Interviewer: The target is a SnoaL-like domain-containing protein from Hyphomicrobiales.

Target sequence: MRPASLCEVVERARGGDWDHHLQNFLDAFYALDGDITAQGAMIAEDPGFLGDARPDAFLGGVGEHLARRWRLRFIPAWVRHEARYLDTAMFVPDERNLRTYLLCVSPVSFRPWLIFTGPDPLQRARFPYHRGVVRMPLTFPQGPAAAALFEPER

Starting minibinder: MKISKAEYDELIEELKEKIEKLKNKRKRVVLKENLEYVKEDLKGFTAKQVRVVFKKIKDAIEDLREREEEEEEEEE

Predicted structure:
Amino acid sequence: MRPASLCEVVERARGGDWDHHLQNFLDAFYALDGDITAQGAMIAEDPGFLGDARPDAFLGGVGEHLARRWRLRFIPAWVRHEARYLDTAMFVPDERNLRTYLLCVSPVSFRPWLIFTGPDPLQRARFPYHRGVVRMPLTFPQGPAAAALFEPER
Amino acid sequence: MKISKAEYDELIEELKEKIEKLKNKRKRVVLKENLEYVKEDLKGFTAKQVRVVFKKIKDAIEDLREREEEEEEEEE
Repeated sequence: MRPASLCEVVERARGGDWDHHLQNFLDAFYALDGDITAQGAMIAEDPGFLGDARPDAFLGGVGEHLARRWRLRFIPAWVRHEARYLDTAMFVPDERNLRTYLLCVSPVSFRPWLIFTGPDPLQRARFPYHRGVVRMPLTFPQGPAAAALFEPER
Repeated sequence: MKISKAEYDELIEELKEKIEKLKNKRKRVVLKENLEYVKEDLKGFTAKQVRVVFKKIKDAIEDLREREEEEEEEEE
């Protein structure tokens, strides 16, 4: 059974495999597309803390990003808790050659917390179908960051 | 057509000025450190492409500053 809330993601992740539980949660969230009340309920309750700074910060970004992108009625206050603030930057992926690109494209829900990701960090292979898959550049110095910035695939 | 050193230095200084307006010290440190990678990461870019990248970094810094203003208003 997929997690029905971020609280369940955190509870299950105490047994390990944080990425797996988050991915299953996202699939359940996206399956409810069109029902913003149900989607809002999945992120409304404060999930608390795993005690691991990186997932705990990323959770704040997840909650805010989903609320903004799906235009949910509220952005939960727990996403802005100062305890989720990283002491250092988190680059996802952590590739030196992508840092300038990630600074340019990280979403507004992630970069204020010093989390620098691709432009659609919560996409799944099947979702969001209506937007297509957002590709990250794989190579420098061929100029891929500029190509992605000028002529995005969509 | 490559960007001139003079124009590149102006773009860098503009970013540094905007970074210094951020209230959070950790954001300032992180962004300044990552500016040192920018020149290497943009090797081979045209001047037009460099200007687009700097515009996007500038916009990202402004978003961080606007978020700091929103947080202050909510705390007051």

Designer: Every structure and binding outcome here is computed, and none has been checked by experiment.

Interviewer: What happens when the binder takes K27R in helix 2 and F45M in the following loop?

Designer: The variant is predicted to bind worse. K27 lies against the target's Y85 and L114 and hydrogen-bonds to Y85, while F45 has no stable partner. The variant cannot be placed reliably on the target, so its contacts are unknown, and either substitution could be responsible.

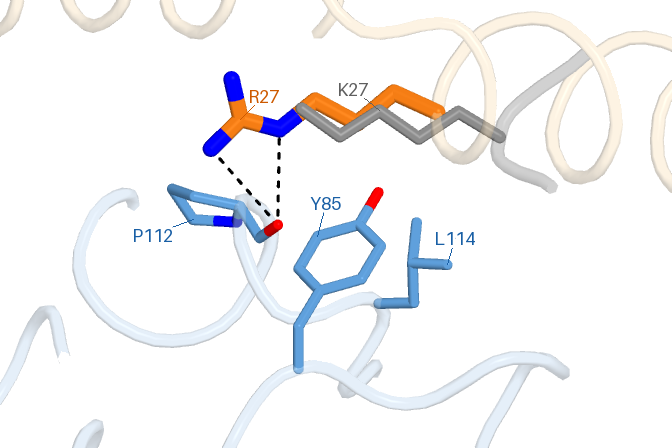
K27R near the target's Y85, P112 and L114, with the old side chain gray, the new one orange and target residues blue. Each close-up shows one of several predicted models, with close polar atoms joined by dashes; the text follows the consensus of the predictions, so the two can differ.

Interviewer: And Y37F, in helix 2, together with F45L?

Designer: That pair is expected to hurt badly. Y37 rests against the target's R96 and R99, and phenylalanine keeps its ring but drops the hydroxyl. The binding position is again uncertain, and the two effects can't be separated.

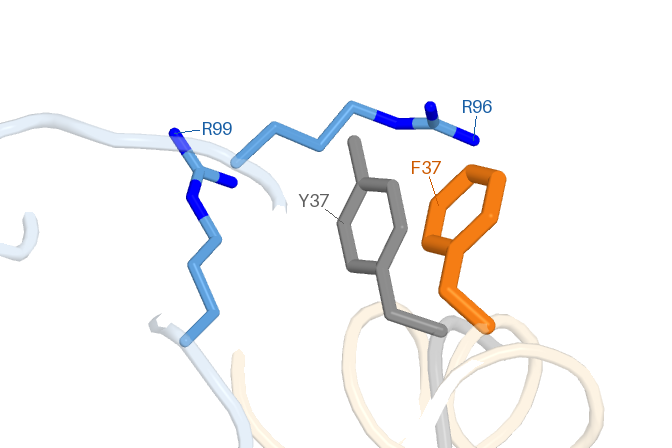
Y37F beside the target's R96 and R99, with the variant laid onto the earlier design's pose.

Interviewer: What about F45T alone?

Designer: It is predicted to bind much worse, with no dependable placement. F45 has no lasting target contact in the starting design, so contacts don't explain this. Its ring may support the binder's own shape between helices 2 and 3.

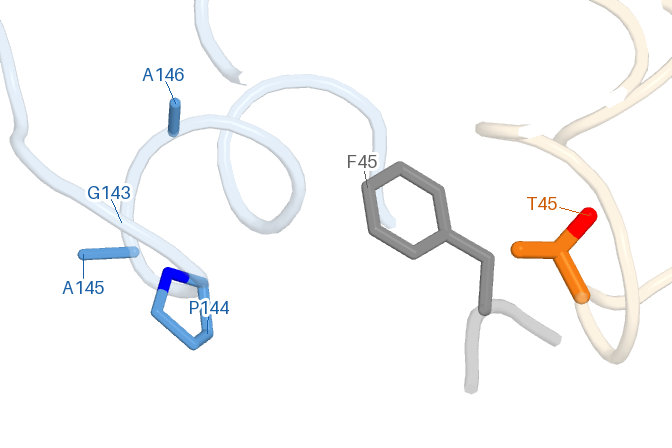
F45T with the target's G143, P144, A145 and A146.

Interviewer: How do K27Q and V29R fare together in helix 2?

Designer: They are expected to help greatly. Q27 stays against the target's L114 but trades lysine's hydrogen bond to Y85 for one to the backbone of P112. Where V29 had no regular partner, R29 reaches the backbone of the target's D87. The binder's R26 shifts its backbone hydrogen bond from D87 to Y85, while its V30 and V38 pick up the target's L114 and T100, respectively. Some contacts from the binder's Y37 and D41 fall away.

Glutamine and arginine both donate hydrogen bonds, so they plausibly anchor the helix to exposed backbone in these target loops. Neither can take sole credit, and both carry forward in the best design so far.

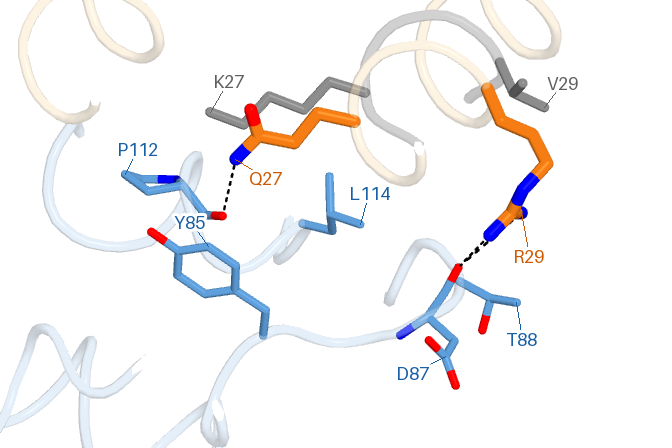
K27Q and V29R among the target's Y85, D87, T88, P112 and L114.

Interviewer: On that design, what does V53L do in helix 3?

Designer: Predicted binding is far worse. V53 sits against the target's F150, and with leucine the complex has no trustworthy arrangement. The side chain remains hydrophobic, so its extra length or different branching may be the problem.

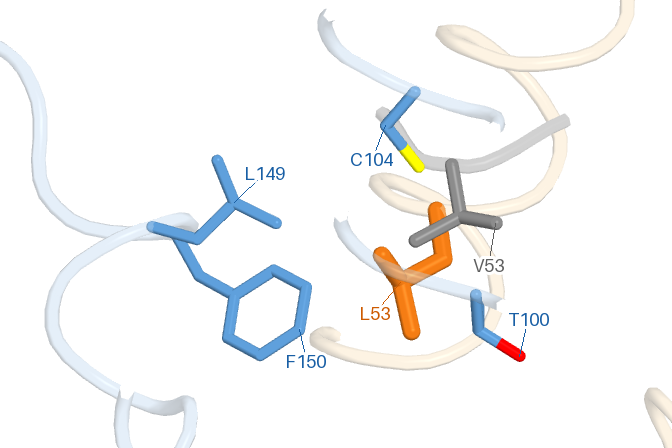
V53L near the target's T100, C104, L149 and F150.

Interviewer: And F45T in this new background?

Designer: It is expected to hurt. Here F45 lies against the target's A147 and F150, whereas threonine meets P144 instead. The binder's Q49 loses its hydrogen bond to the target's E151, and although the binder's E40 gains a salt bridge to R96, that seems not to make up for the missing ring.

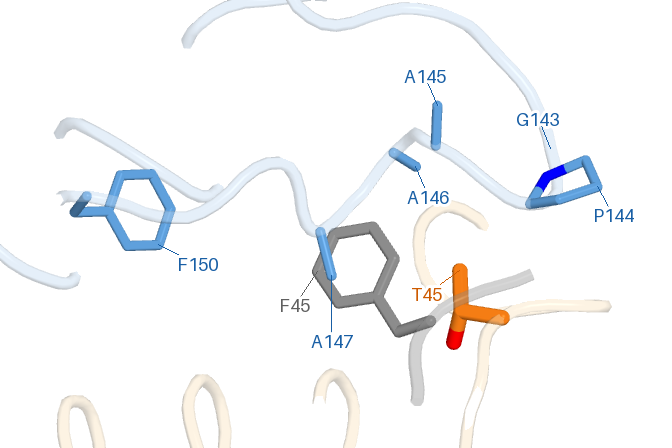
F45T alongside the target's G143 to A147 and F150.

Interviewer: Suppose N34M in helix 2 comes with F45W.

Designer: The variant is predicted to bind about as well as the best design so far. M34 keeps asparagine's contacts with the target's F91 and L103 and adds F116. W45 retains A147 and F150, spreads over G143, P144 and A146, and hydrogen-bonds to the G143 backbone. Losses elsewhere, including the bond from the binder's Q49 to E151, may offset this, or one substitution may cancel the other. Neither is kept.

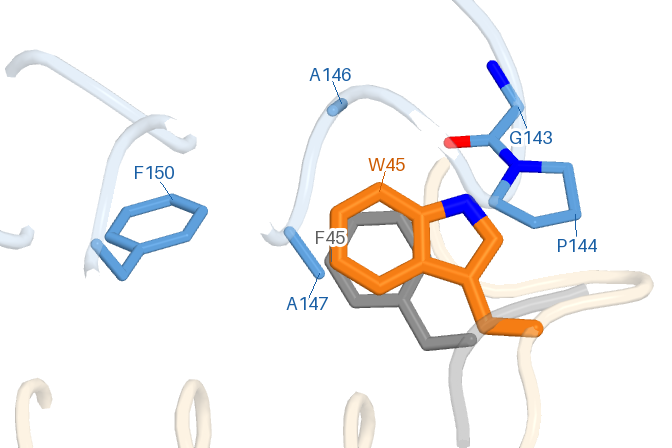
F45W with the target's G143, P144, A146, A147 and F150.

Interviewer: What does F45Y do by itself?

Designer: It is expected to make little difference, so phenylalanine stays. Tyrosine gives up the target's A147 and F150 and only grazes A145 and A146. The bond from the binder's Q49 to E151 goes too, while its A60 backbone gains one to R111. Every variant with a ring at 45 holds up and every one without it does worse, which suggests the ring matters more than its exact partners.

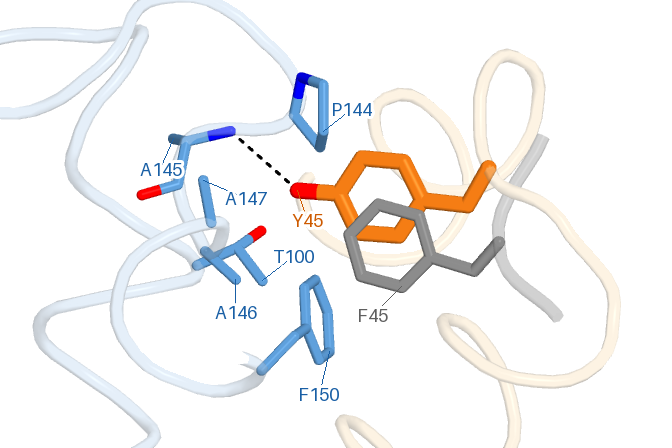
F45Y near the target's T100, P144 to A147 and F150.

Interviewer: What about R29Y, back in helix 2?

Designer: That is predicted to bind much worse. R29 hydrogen-bonds to the backbone of the target's D87, and the tyrosine variant has no reliable binding position. Arginine's flexible reach and positive charge probably suit this acidic spot better than a rigid ring does.

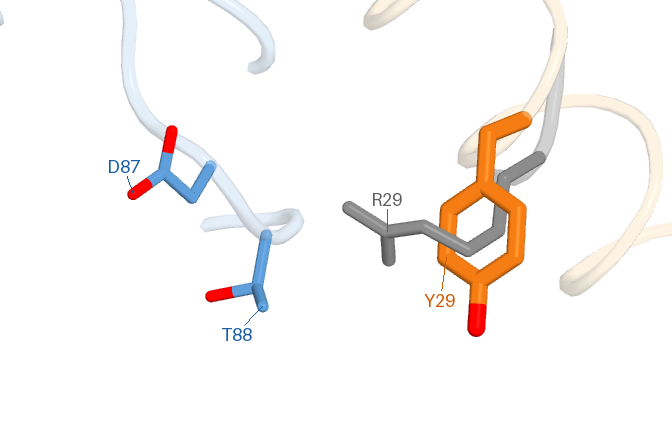
R29Y beside the target's D87 and T88.

Interviewer: And Y37H, in the same helix?

Designer: Histidine is expected to hurt considerably. Y37 leans on the target's R96, while the smaller ring only brushes R96, R99 and T100. The binder's F45 also loses A147, and its Q49 loses E151. Tyrosine may offer arginine a better surface to lie against. The earlier variant containing Y37F also fared poorly, though it changed position 45 as well.

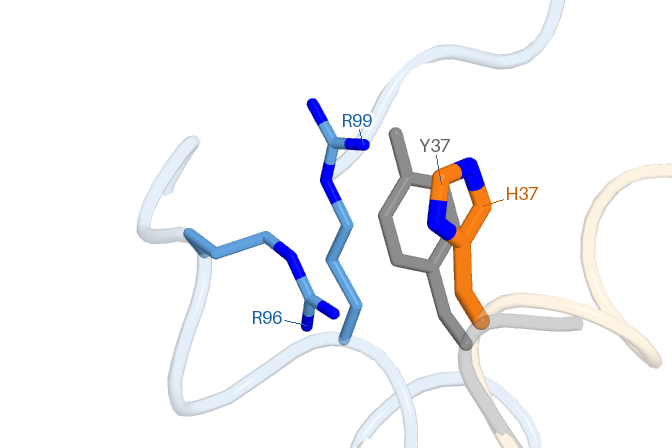
Y37H with the target's R96 and R99.

Interviewer: How does A60F in helix 3 turn out?

Designer: This variant is predicted to bind better. Alanine touches the target's R111, and phenylalanine keeps that contact while reaching F116. The ring probably fills spare room between an arginine and another aromatic side chain. That seems to outweigh the contacts lost from the binder's R26, Q27 and F45 to the target's Y85, L114 and F150, respectively. A60F joins K27Q and V29R in the best design so far.

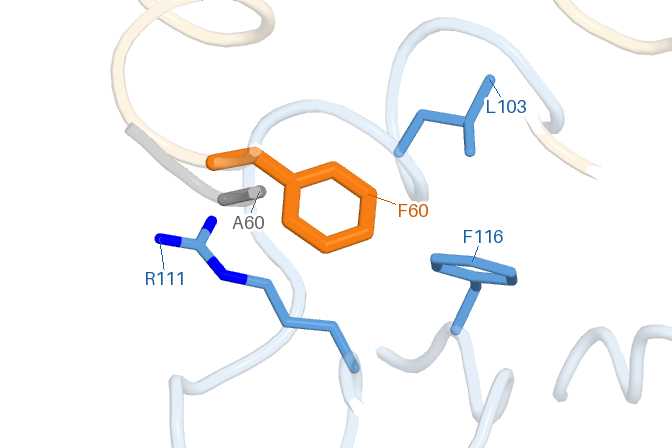
A60F among the target's L103, R111 and F116.

Interviewer: What about K56W, one helical turn away?

Designer: It is expected to hurt a great deal. K56 lies along the target's C104 and F150. Tryptophan keeps both and adds V105 and L149, so the contacts alone don't explain the drop. Lysine's slender, flexible chain and charged tip may suit this site better than a bulky ring.

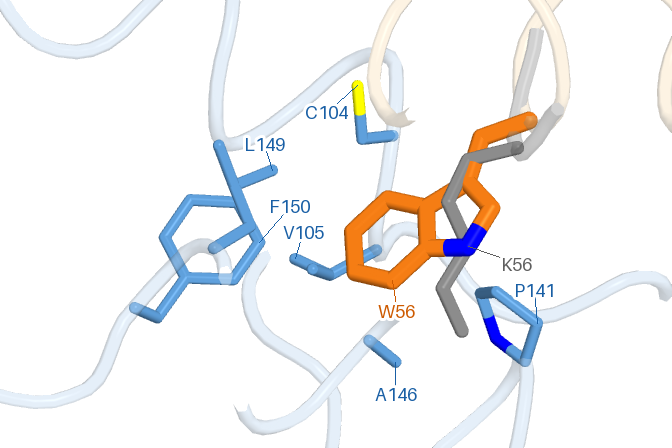
K56W with the target's C104, V105, P141, A146, L149 and F150.

Interviewer: And the charge reversal K48E in helix 3?

Designer: Predicted binding is essentially unchanged. K48 only skims the target's E151, and glutamate has no consistent partner. The position is probably too peripheral for its charge to matter much, and lysine stays.

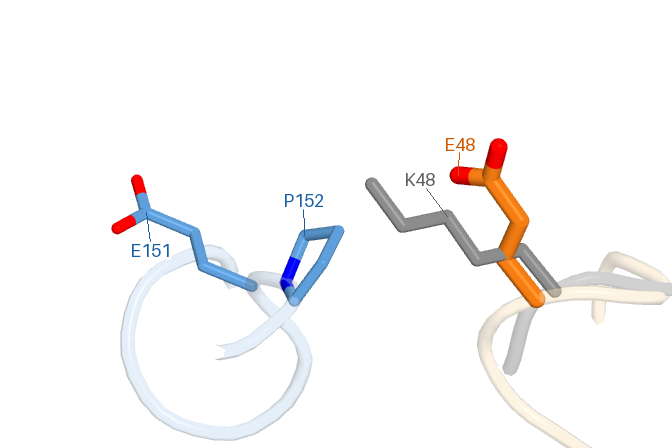
K48E near the target's E151 and P152.

Interviewer: What if N34S is combined with K56W?

Designer: The pair is predicted to bind far worse. The shorter serine keeps the target's L103 but loses F91, and W56 keeps C104 while exchanging F150 for A145. The target's R96 also loses its contact with the binder's Y37 and its salt bridge with D41. Since K56W does poorly alone, this says little about serine itself.

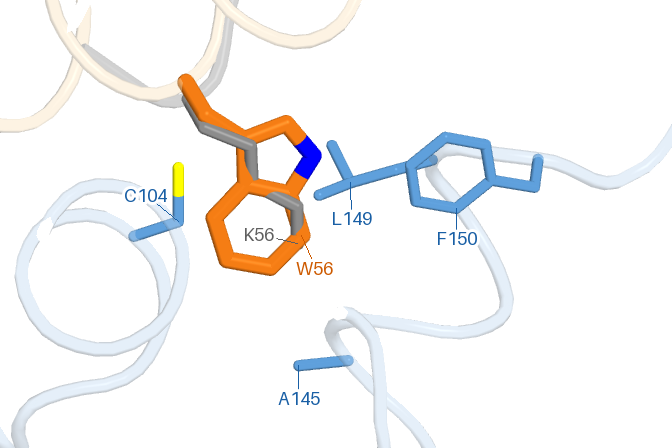
K56W beside the target's C104, A145, L149 and F150.

Interviewer: What does D63S do, farther along helix 3?

Designer: It is expected to hurt badly. D63 forms a salt bridge with the target's R111, while serine, short and neutral, makes only glancing contact with V108 and R111. Losing that charge pair is the likely cause.

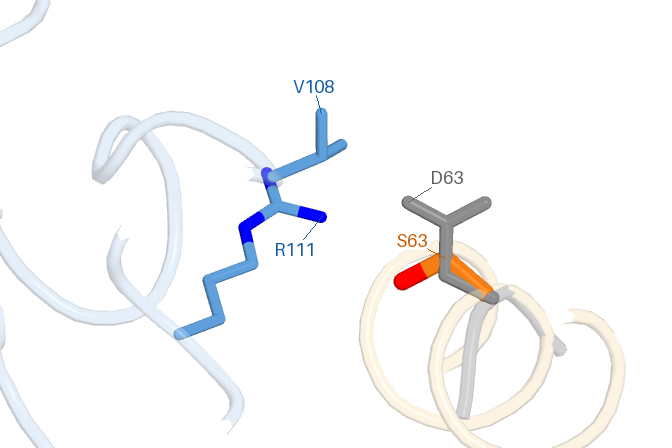
D63S with the target's V108 and R111.

Interviewer: And D41E in helix 2?

Designer: Much worse binding is predicted. D41 forms a salt bridge with the target's R96 and both nestles against and hydrogen-bonds to T100. Glutamate bonds to T100's side chain and backbone, but loses the salt bridge and the snug contact. The charge is the same, so the extra carbon probably puts it in the wrong place.

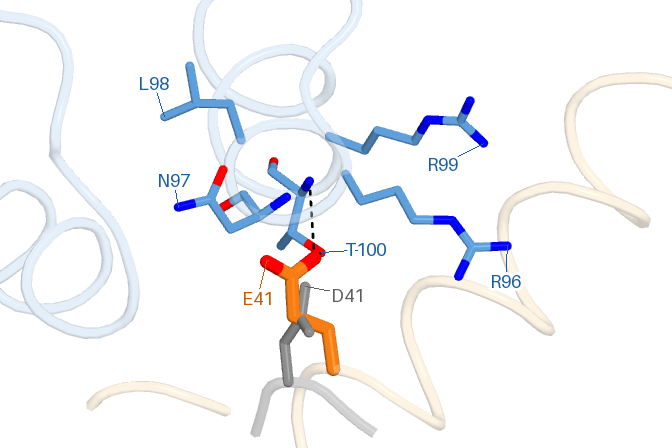
D41E alongside the target's R96 to T100.

Interviewer: How does K56W fare with E73A, near the end of helix 3?

Designer: Together they are expected to hurt severely. W56 retains the target's C104 and F150 and adds V105, while neither glutamate nor alanine at 73 engages the target steadily. All the variants carrying K56W do poorly, which points to tryptophan as the likely cause.

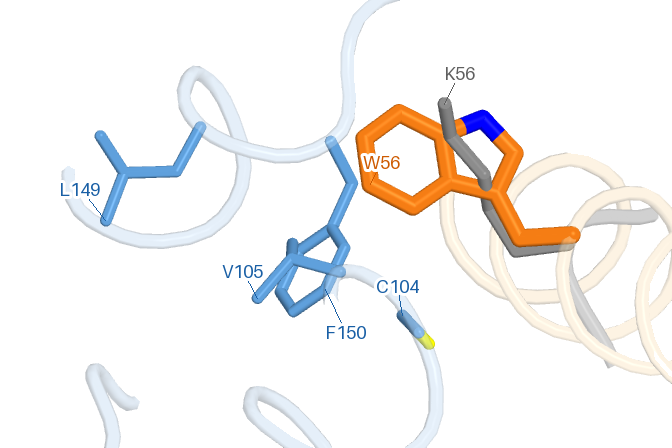
K56W near the target's C104, V105, L149 and F150.

Interviewer: What about L64F in helix 3?

Designer: The variant is predicted to bind worse. Both side chains rest on the target's P112, so the ring finds no new partner, and the binder's V30 loses the target's F116. The added bulk may nudge the binder out of its fit.

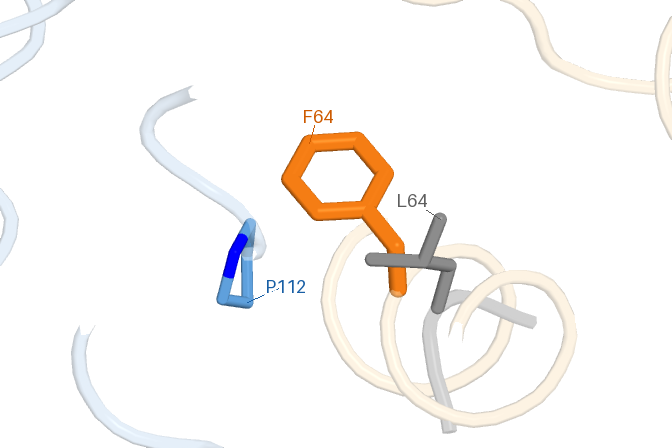
L64F against the target's P112.

Interviewer: Which design is best overall?

Designer: The one carrying K27Q, V29R and A60F. It is predicted to bind far better than the starting design, and its interface is modelled with confidence.

Final sequence: MKISKAEYDELIEELKEKIEKLKNKRQRRVLKENLEYVKEDLKGFTAKQVRVVFKKIKDFIEDLREREEEEEEEEE

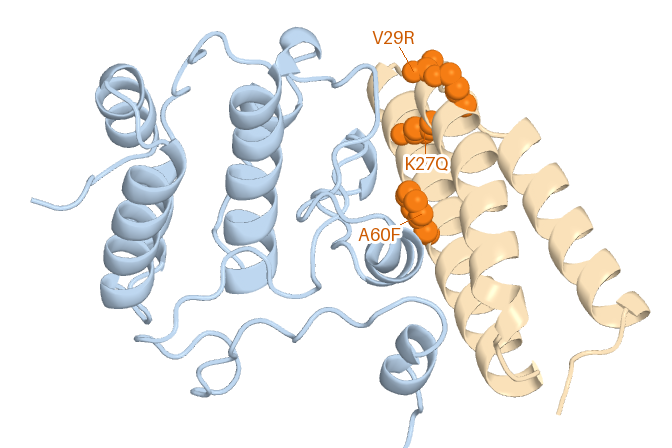
The final complex, with the target pale blue, the binder pale orange and the side chains that differ from the start as orange spheres.

Interviewer: So what does this target want from a binder?

Designer: The predictions favor two helices that combine well-placed charges with closely fitted hydrophobic contacts. On the binder's helix 2, R26 and R29 pair with the target's D87, and Q27 donates a hydrogen bond to the P112 backbone. V30 and N34 cover the target's hydrophobic patch around A89, F91, L103, L114 and F116. Tyrosine at 37 and the short aspartate at 41 hold the target's R96, with D41 also engaging T100. The binder's loop does best with an aromatic ring at 45.

On helix 3, the predictions favor a compact valine at 53 and a flexible lysine at 56 beside the target's C104, phenylalanine at 60 against R111 and F116, aspartate at 63 paired with R111, and leucine at 64 on P112. The binder's R67 adds a salt bridge to the target's E64, though it sits near the like charges of R68 and R80.

They disfavor extra bulk at binder positions 53, 56 and 64, tyrosine at 29, histidine at 37, a longer acid at 41, and losing the ring at 45 or the charge at 63. Added contacts alone don't guarantee better predicted binding, and a larger side chain seems to help only where the target has room for it.